An arginine projects from a short helix of AcpK, a polyketide biosynthesis acyl carrier protein from Actinomycetes. With an aspartate as its neighbour, it places opposite charges side by side within the site addressed by the antibody Fv examined here. All structures and binding effects described below are computed predictions, and none has been measured.

Target sequence: MNEAEIFALIRAQLIEIVPEAADVEITLDHSMRDLGANSIDRMDVVITVQDELGIKVPNAELTRANDLRSLVELFSAHASAHA

Starting Fv: VH: QVQLVQSGAEVKKPGASVKVSCKASGYTFTKYDINWVRQATGQGLEWMGWISPLLGVTGYAQKFQGRVTMTRNTSISTAYMELSSLRSEDTAVYYCARDGKRGLSQQLPYWGQGTTVTVSS VL: QSVLTQPPSVSAAPGQKVTISCSGSSSNIGLGAVSWYQQLPGTAPKLLIYDNNKRPSGIPDRFSGSKSGTSATLGITGLQTGDEADYYCGTDEYSPTDDMVFGGGTKLTVL

The predicted pose of the binder on its target:
Amino acid sequence: MNEAEIFALIRAQLIEIVPEAADVEITLDHSMRDLGANSIDRMDVVITVQDELGIKVPNAELTRANDLRSLVELFSAHASAHA
Amino acid sequence: QVQLVQSGAEVKKPGASVKVSCKASGYTFTKYDINWVRQATGQGLEWMGWISPLLGVTGYAQKFQGRVTMTRNTSISTAYMELSSLRSEDTAVYYCARDGKRGLSQQLPYWGQGTTVTVSS
Amino acid sequence: QSVLTQPPSVSAAPGQKVTISCSGSSSNIGLGAVSWYQQLPGTAPKLLIYDNNKRPSGIPDRFSGSKSGTSATLGITGLQTGDEADYYCGTDEYSPTDDMVFGGGTKLTVL
């Protein structure tokens, strides 16, 4: 799954969990917090996307992902390593 | 340089409301949450809630549900916290603080100078 | 009242080392990144440690942080009288009611 597909997956899960996020055009420069996700919402998005990708990212790495771009890059790197 | 400048001290009577402002500069206002944290004299820090300025979405601590309202005006890069039905226990310094945009975690690198609110009869 | 437990006070002489503990749960420290804040008398809190063990620019390396399980520790070596302050731990709360929590604070006295 390429980065564009990973971004689309994250966006879809974020909108499902935080419907208000659909009110703007979500970009790679947004964070989940910018879009109104609380701590449980952010964890739900991350867990669901990891499950869909078949990966497990250490929490220490996840806490350093600043925006959707960094999150996509992080997930892409771990998905490639599992391949 | 990130800066948060808060409105001046307020003296209120019990039952009144107070609205504290927090003017942000030095960054793109809509990209970071503003948190509100208060501290009564000689007491610890108490998280009150946050606002995401992009969509105006808020999350309030359970203790303040029903009494607190957080808003913003993006055209002037200003966040507001309004606390209603004031009691003497609400006497405190009220801080706004900007998050660090650190993925899943909320960490507060930038703080306003604080606004003293005194509730006395 | 505080979800995160800190000792109310610690003290040591100039040049010595202290540690300040912060005890939480699996729903906060266990999952979240721990931050530490220094509050000098009459001032706003200042971020001292983020992401469990990292220092913002300008914070000397005699301040350190660590996390193990549901507990975190702030270490301060080479104590100076200017370190006399209140210290707070903070982290995410993964609950439906609150998003962030602080410890009750620890007053450091340098004797």

HC and LC denote the binder's heavy and light chains, each numbered sequentially and not by an antibody scheme. In the starting model, that arginine, target Arg33, forms a salt bridge with HC Asp99. CDR-H2 lies against target Val24 and Asp34, CDR-H3 reaches target Arg42, Val46 and Leu62, and CDR-L3 covers target Ser39, Ile40 and Met43. Each mutant is made from and compared with the reference, the best design up to that point.

## LC p.Tyr94Phe

LC Tyr94, in CDR-L3, rests against target Ser39 and Met43, and this substitution removes its hydroxyl. The change is expected to make little difference, so the starting design remains the reference.

Phenylalanine keeps both partners. Elsewhere, HC Asp33 settles against target Arg33 and LC Leu31 leaves target Met43. The ring apparently supplies the useful contact without needing the hydroxyl.

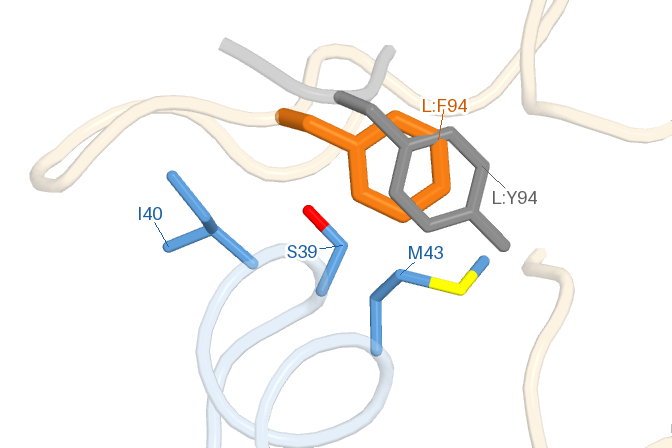
LC p.Tyr94Phe beside target Ser39, Ile40 and Met43, with the old side chain gray, the new one orange and target residues blue. Each close-up shows one of several predicted models, with close polar atoms joined by dashes; the text goes by what most predictions agree on, which may be fewer bonds.

## HC p.Thr30Tyr

A large aromatic replaces HC Thr30, a CDR-H1 residue with no lasting target contact. The substitution is expected to hurt and is dropped.

The mutant cannot be placed reliably on the target, so contacts offer no explanation. Lack of target contact evidently does not make a position free to vary.

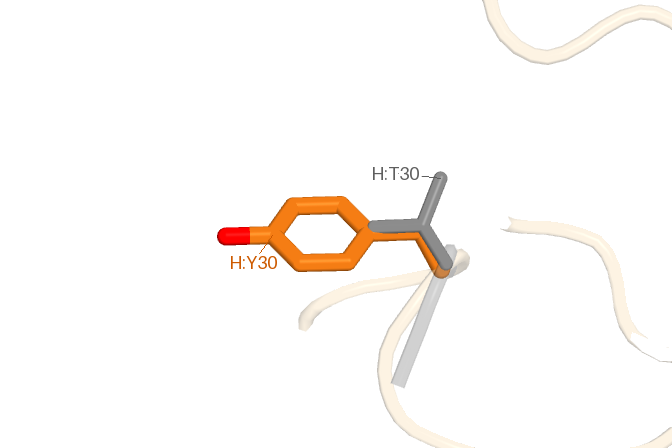
HC p.Thr30Tyr laid onto the earlier design's pose, with no target residue near enough to draw.

## HC p.Tyr32Arg

HC Tyr32, also in CDR-H1 and without a consistent target partner, gives way to a flexible cation. This too is expected to hurt, and tyrosine stays.

The modelled binding arrangement is uncertain. The ring may support the loop's shape, or the added charge may be unwelcome, but both ideas are conjecture.

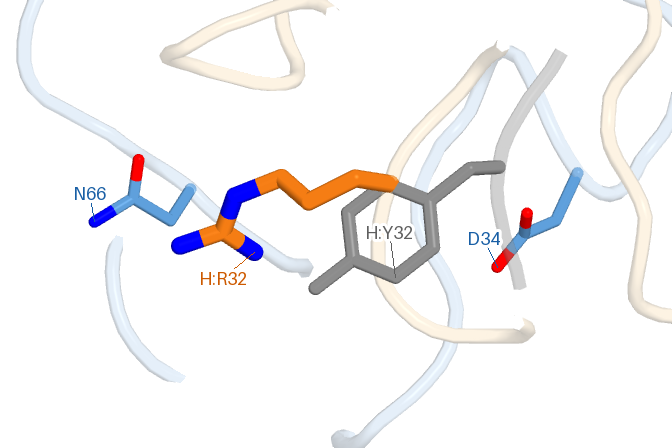
HC p.Tyr32Arg with target Asp34 and Asn66.

## HC p.Asp33Thr

HC Asp33 in CDR-H1 only grazes target Arg33. Replacing it with neutral threonine is expected to help, and this mutant becomes the reference.

Threonine packs against the arginine, whose salt bridge moves from HC Asp99 to LC Asp92. HC Leu55 and Val57 gain contact with target Ala21 and Glu20 respectively, while LC Leu31 loses target Met43 and LC Pro96 loses target Ile40. A plausible reading is that the aspartate pays for partial removal from water without forming a good ion pair, a cost that a neutral side chain largely avoids.

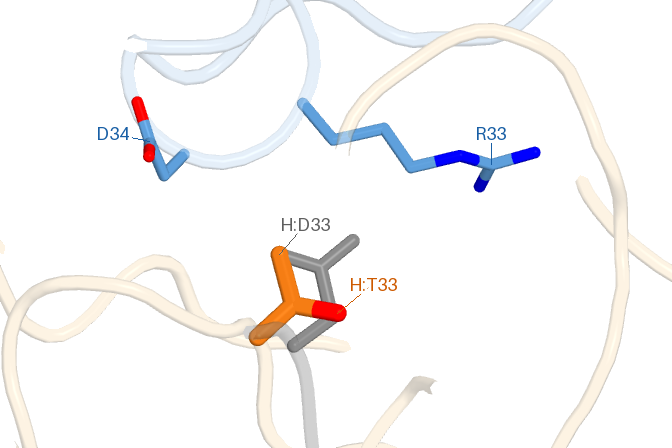
HC p.Asp33Thr with target Arg33 and Asp34.

## LC p.Glu93Asp

LC Glu93 in CDR-L3 hydrogen-bonds to target Ser39 through its own backbone. Shortening the side chain by a methylene is expected neither to help nor to hurt, and the reference keeps glutamate.

Aspartate makes the same bond, probably because a main-chain interaction depends little on side-chain length.

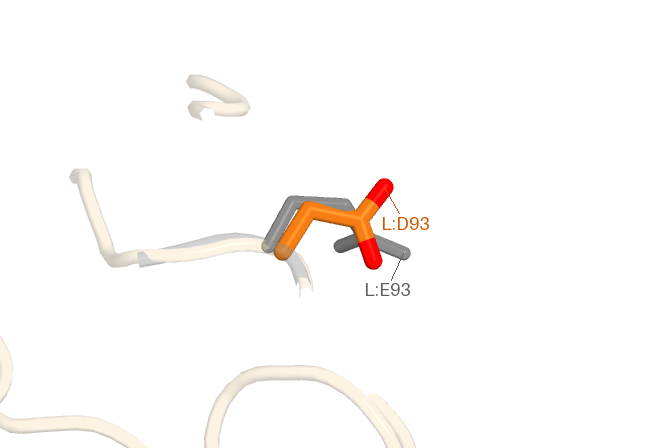
LC p.Glu93Asp, with no target residue close enough to be shown.

## HC p.Val57Asn

In CDR-H2, HC Val57 lies against target Glu20 and Gly36. Exchanging its hydrocarbon side chain for an amide is expected to hurt, so valine is retained.

Asparagine touches Gly36 but no longer Glu20. HC Leu55 also loses target Ala21, although HC Arg102 gains contact with target Asn66. A glycine backbone and the aliphatic stem of a glutamate can both accommodate nonpolar packing, and the amide seems to sacrifice some of it without earning a hydrogen bond to the target.

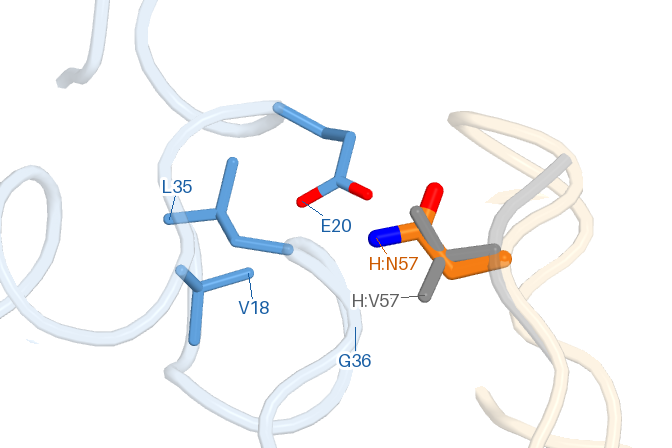
HC p.Val57Asn among target Val18, Glu20, Leu35 and Gly36.

## HC p.Leu55Trp

HC Leu55 in CDR-H2 occupies a largely nonpolar patch formed by target Glu20, Ala21, Val24 and Leu35. Tryptophan here is expected to hurt badly and is not carried forward.

No dependable model of the complex emerges. The indole may simply be too bulky for the patch, though there are no trustworthy contacts to confirm this.

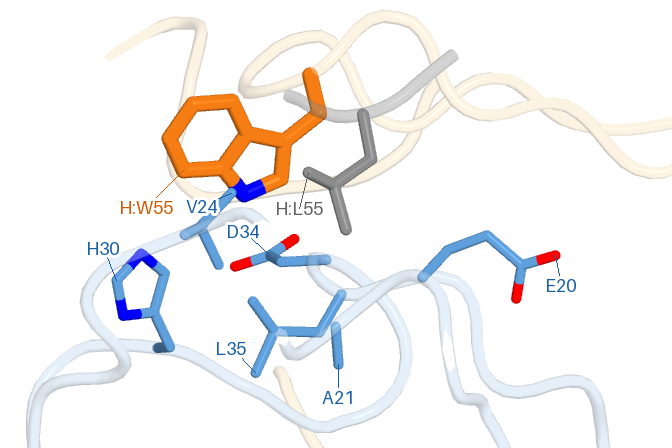
HC p.Leu55Trp with target Glu20, Ala21, Val24, His30, Asp34 and Leu35.

## LC p.Asp99Tyr

LC Asp99 in CDR-L3 touches target Asn38 and hydrogen-bonds to both the backbone and the side chain of target Ser39. The tyrosine substitution is expected to hurt severely, leaving the reference unchanged.

Tyrosine packs against and hydrogen-bonds to Asn38, but the Ser39 bonds disappear. The salt bridge of target Arg33 returns from LC Asp92 to HC Asp99, and HC Leu55 loses target Ala21. Ser39 begins a helix, where exposed backbone NH groups generally favor a compact anionic acceptor. Losing that match is the likely cause.

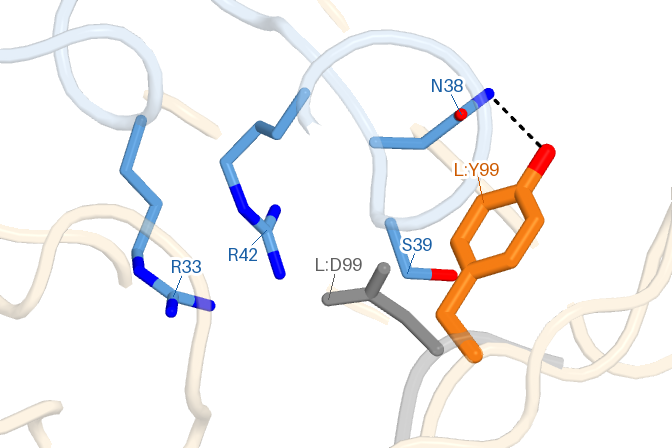
LC p.Asp99Tyr with target Arg33, Asn38, Ser39 and Arg42.

## HC p.Leu55Val

This mutant shortens HC Leu55, which contacts target Glu20, Ala21, Val24 and Leu35. Valine is expected to help, and it joins HC Thr33 in the new reference.

The smaller residue gives up Ala21 but keeps the rest of the patch, while neighbouring HC Leu54 gains contact with target Asp34. Less bulk may let CDR-H2 seat more comfortably, an interpretation consistent with the tryptophan result.

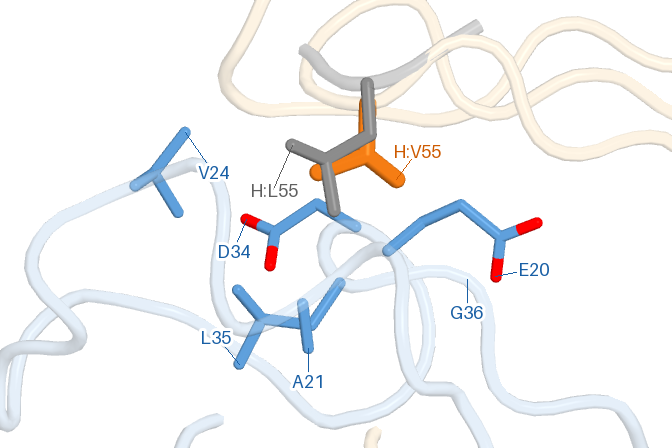
HC p.Leu55Val with target Glu20, Ala21, Val24, Asp34, Leu35 and Gly36.

## LC p.Tyr94Trp

The ring of LC Tyr94, lying on target Ser39 and Met43, is enlarged to an indole. This is expected to hurt greatly, and tyrosine remains.

Tryptophan makes only glancing contact with target Ser39, Ile40 and Met43, and a new contact between HC Lys101 and target Ser31 does not compensate. Since phenylalanine is tolerated, this helical surface appears to suit a single six-membered ring better than a fused pair.

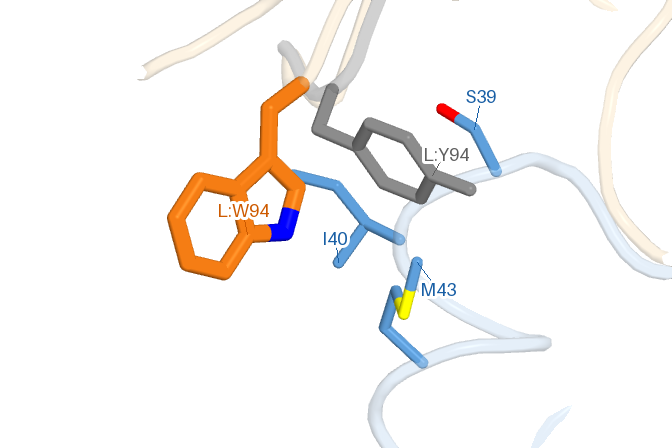
LC p.Tyr94Trp beside target Ser39, Ile40 and Met43.

## HC p.Val55Ile

HC Val55, against target Glu20, Val24 and Leu35, is lengthened by one carbon. The addition is expected to hurt, so the reference keeps valine.

Isoleucine touches the same residues, and the contacts alone do not explain the difference. Both side chains are beta-branched, which suggests that valine's advantage over isoleucine, leucine and tryptophan lies in its size.

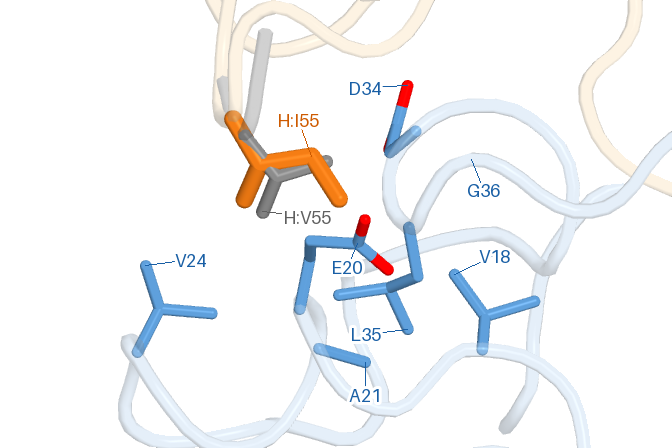
HC p.Val55Ile with nearby target residues including Glu20, Ala21, Val24 and Leu35.

## LC p.Lys54Glu

LC Lys54 in CDR-L2 holds a positive charge near target Arg64. Reversing that charge is expected to help, and the mutant takes over as the reference.

Glutamate forms a salt bridge with Arg64. The same arginine now hydrogen-bonds with LC Asn53 and with the backbone of LC Asp51, against which it also packs. HC Gln106, meanwhile, loses a hydrogen bond to target Arg33. Turning repulsion into attraction probably allows the surrounding loop to engage Arg64.

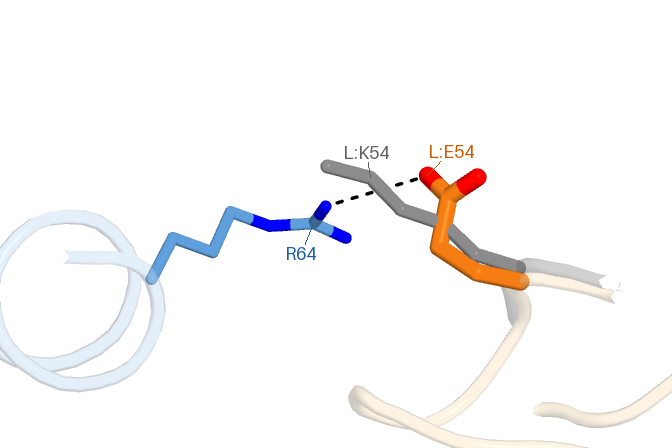
LC p.Lys54Glu with target Arg64.

## HC p.Gln106Thr

HC Gln106 in CDR-H3 leans on target Arg33, and threonine offers a shorter polar alternative. No appreciable change is expected, and glutamine is kept.

Threonine hydrogen-bonds to Arg33, and LC Pro96 regains target Ile40. However, backbone hydrogen bonds from HC Leu104 to target Arg33 and from LC Asp51 to target Arg64 are lost. The gains and losses may roughly cancel.

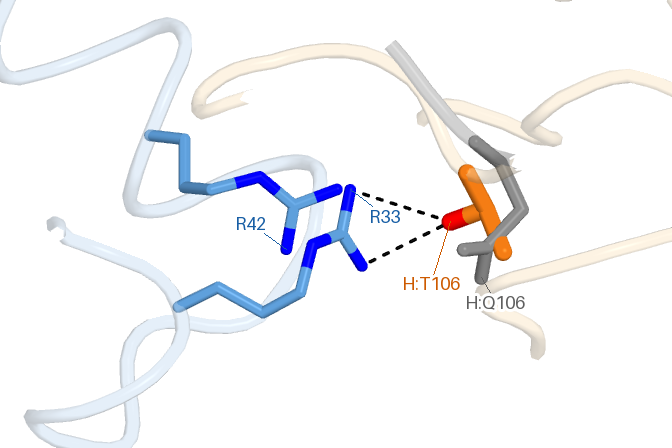
HC p.Gln106Thr with target Arg33 and Arg42.

## HC p.Thr33Asn

HC Thr33, packed against target Arg33, is replaced by the amide counterpart of the original aspartate. The expected effect is about neutral, so threonine stays in the reference.

Asparagine hydrogen-bonds to the backbone of Arg33. HC Leu104 loses its backbone bond to that arginine, and LC Asp51 disengages from target Arg64. That threonine and asparagine fare alike through different contacts supports the inference that shedding the negative charge is what matters here.

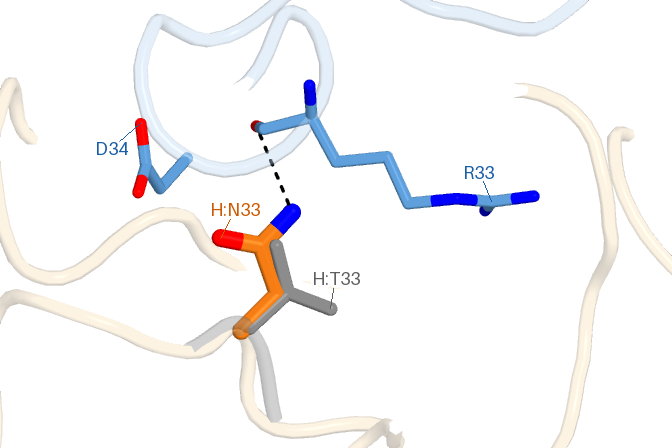
HC p.Thr33Asn with target Arg33 and Asp34.

## HC p.Lys101Pro

HC Lys101 in CDR-H3 forms a salt bridge with target Asp34, hydrogen-bonds to the backbone of target Asp29 and touches target Asn66. Proline in its place is expected to help, and the substitution enters the reference.

Proline itself merely brushes Asn66, but HC Lys31 takes over the interactions with Asp29 and Asp34. HC Asp99 gains packing against target Arg33, while HC Leu104 loses its backbone bond to that residue and its packing against target Arg42 and Val46. Proline may restrain the loop in a useful shape, at little cost because another lysine fills the vacated role. The contacts alone do not establish this.

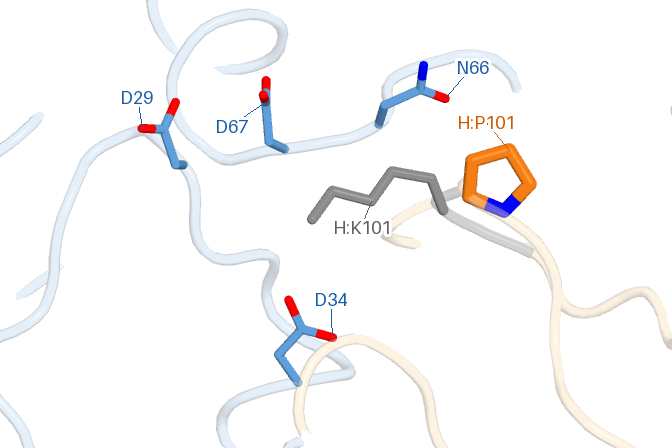
HC p.Lys101Pro with target Asp29, Asp34, Asn66 and Asp67.

## The resulting interface

The best design overall carries HC p.Asp33Thr, HC p.Leu55Val, HC p.Lys101Pro and LC p.Lys54Glu. Together they are expected to help greatly relative to the start, and the interface is modelled with confidence.

Final Fv: VH: QVQLVQSGAEVKKPGASVKVSCKASGYTFTKYTINWVRQATGQGLEWMGWISPLVGVTGYAQKFQGRVTMTRNTSISTAYMELSSLRSEDTAVYYCARDGPRGLSQQLPYWGQGTTVTVSS VL: QSVLTQPPSVSAAPGQKVTISCSGSSSNIGLGAVSWYQQLPGTAPKLLIYDNNERPSGIPDRFSGSKSGTSATLGITGLQTGDEADYYCGTDEYSPTDDMVFGGGTKLTVL

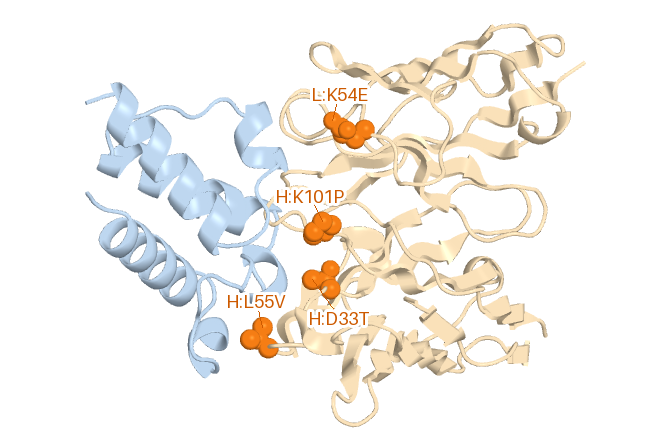
The whole final complex, with the target pale blue, the binder pale orange and side chains that differ from the start shown as orange spheres.

The predictions favor charges placed where they can pair directly. In the final model, LC Glu54 meets target Arg64, HC Lys31 meets target Asp34, HC Asp99 meets target Arg33 and LC Asp92 meets target Arg42, although only the first pairing is tested by substitution. LC position 99 favors aspartate for its bonds to target Ser39, whereas HC position 33 prefers a small neutral residue despite the arginine beside it.

For packing, the models favor compact valines at HC positions 55 and 57, and tyrosine or phenylalanine at LC position 94 over target Met43. In CDR-H3 they favor proline at HC position 101, with HC Arg102 through Ser105 lying along target Leu62 through Asn66. LC position 93 and HC position 106 tolerate the shorter polar residues tried.

The same predictions argue against anything bulkier than valine at HC position 55, an amide at HC position 57, tryptophan at LC position 94, tyrosine at LC position 99 and a positive charge at LC position 54. They also favor keeping HC Thr30 and Tyr32 over the replacements tried, even though neither holds the target directly.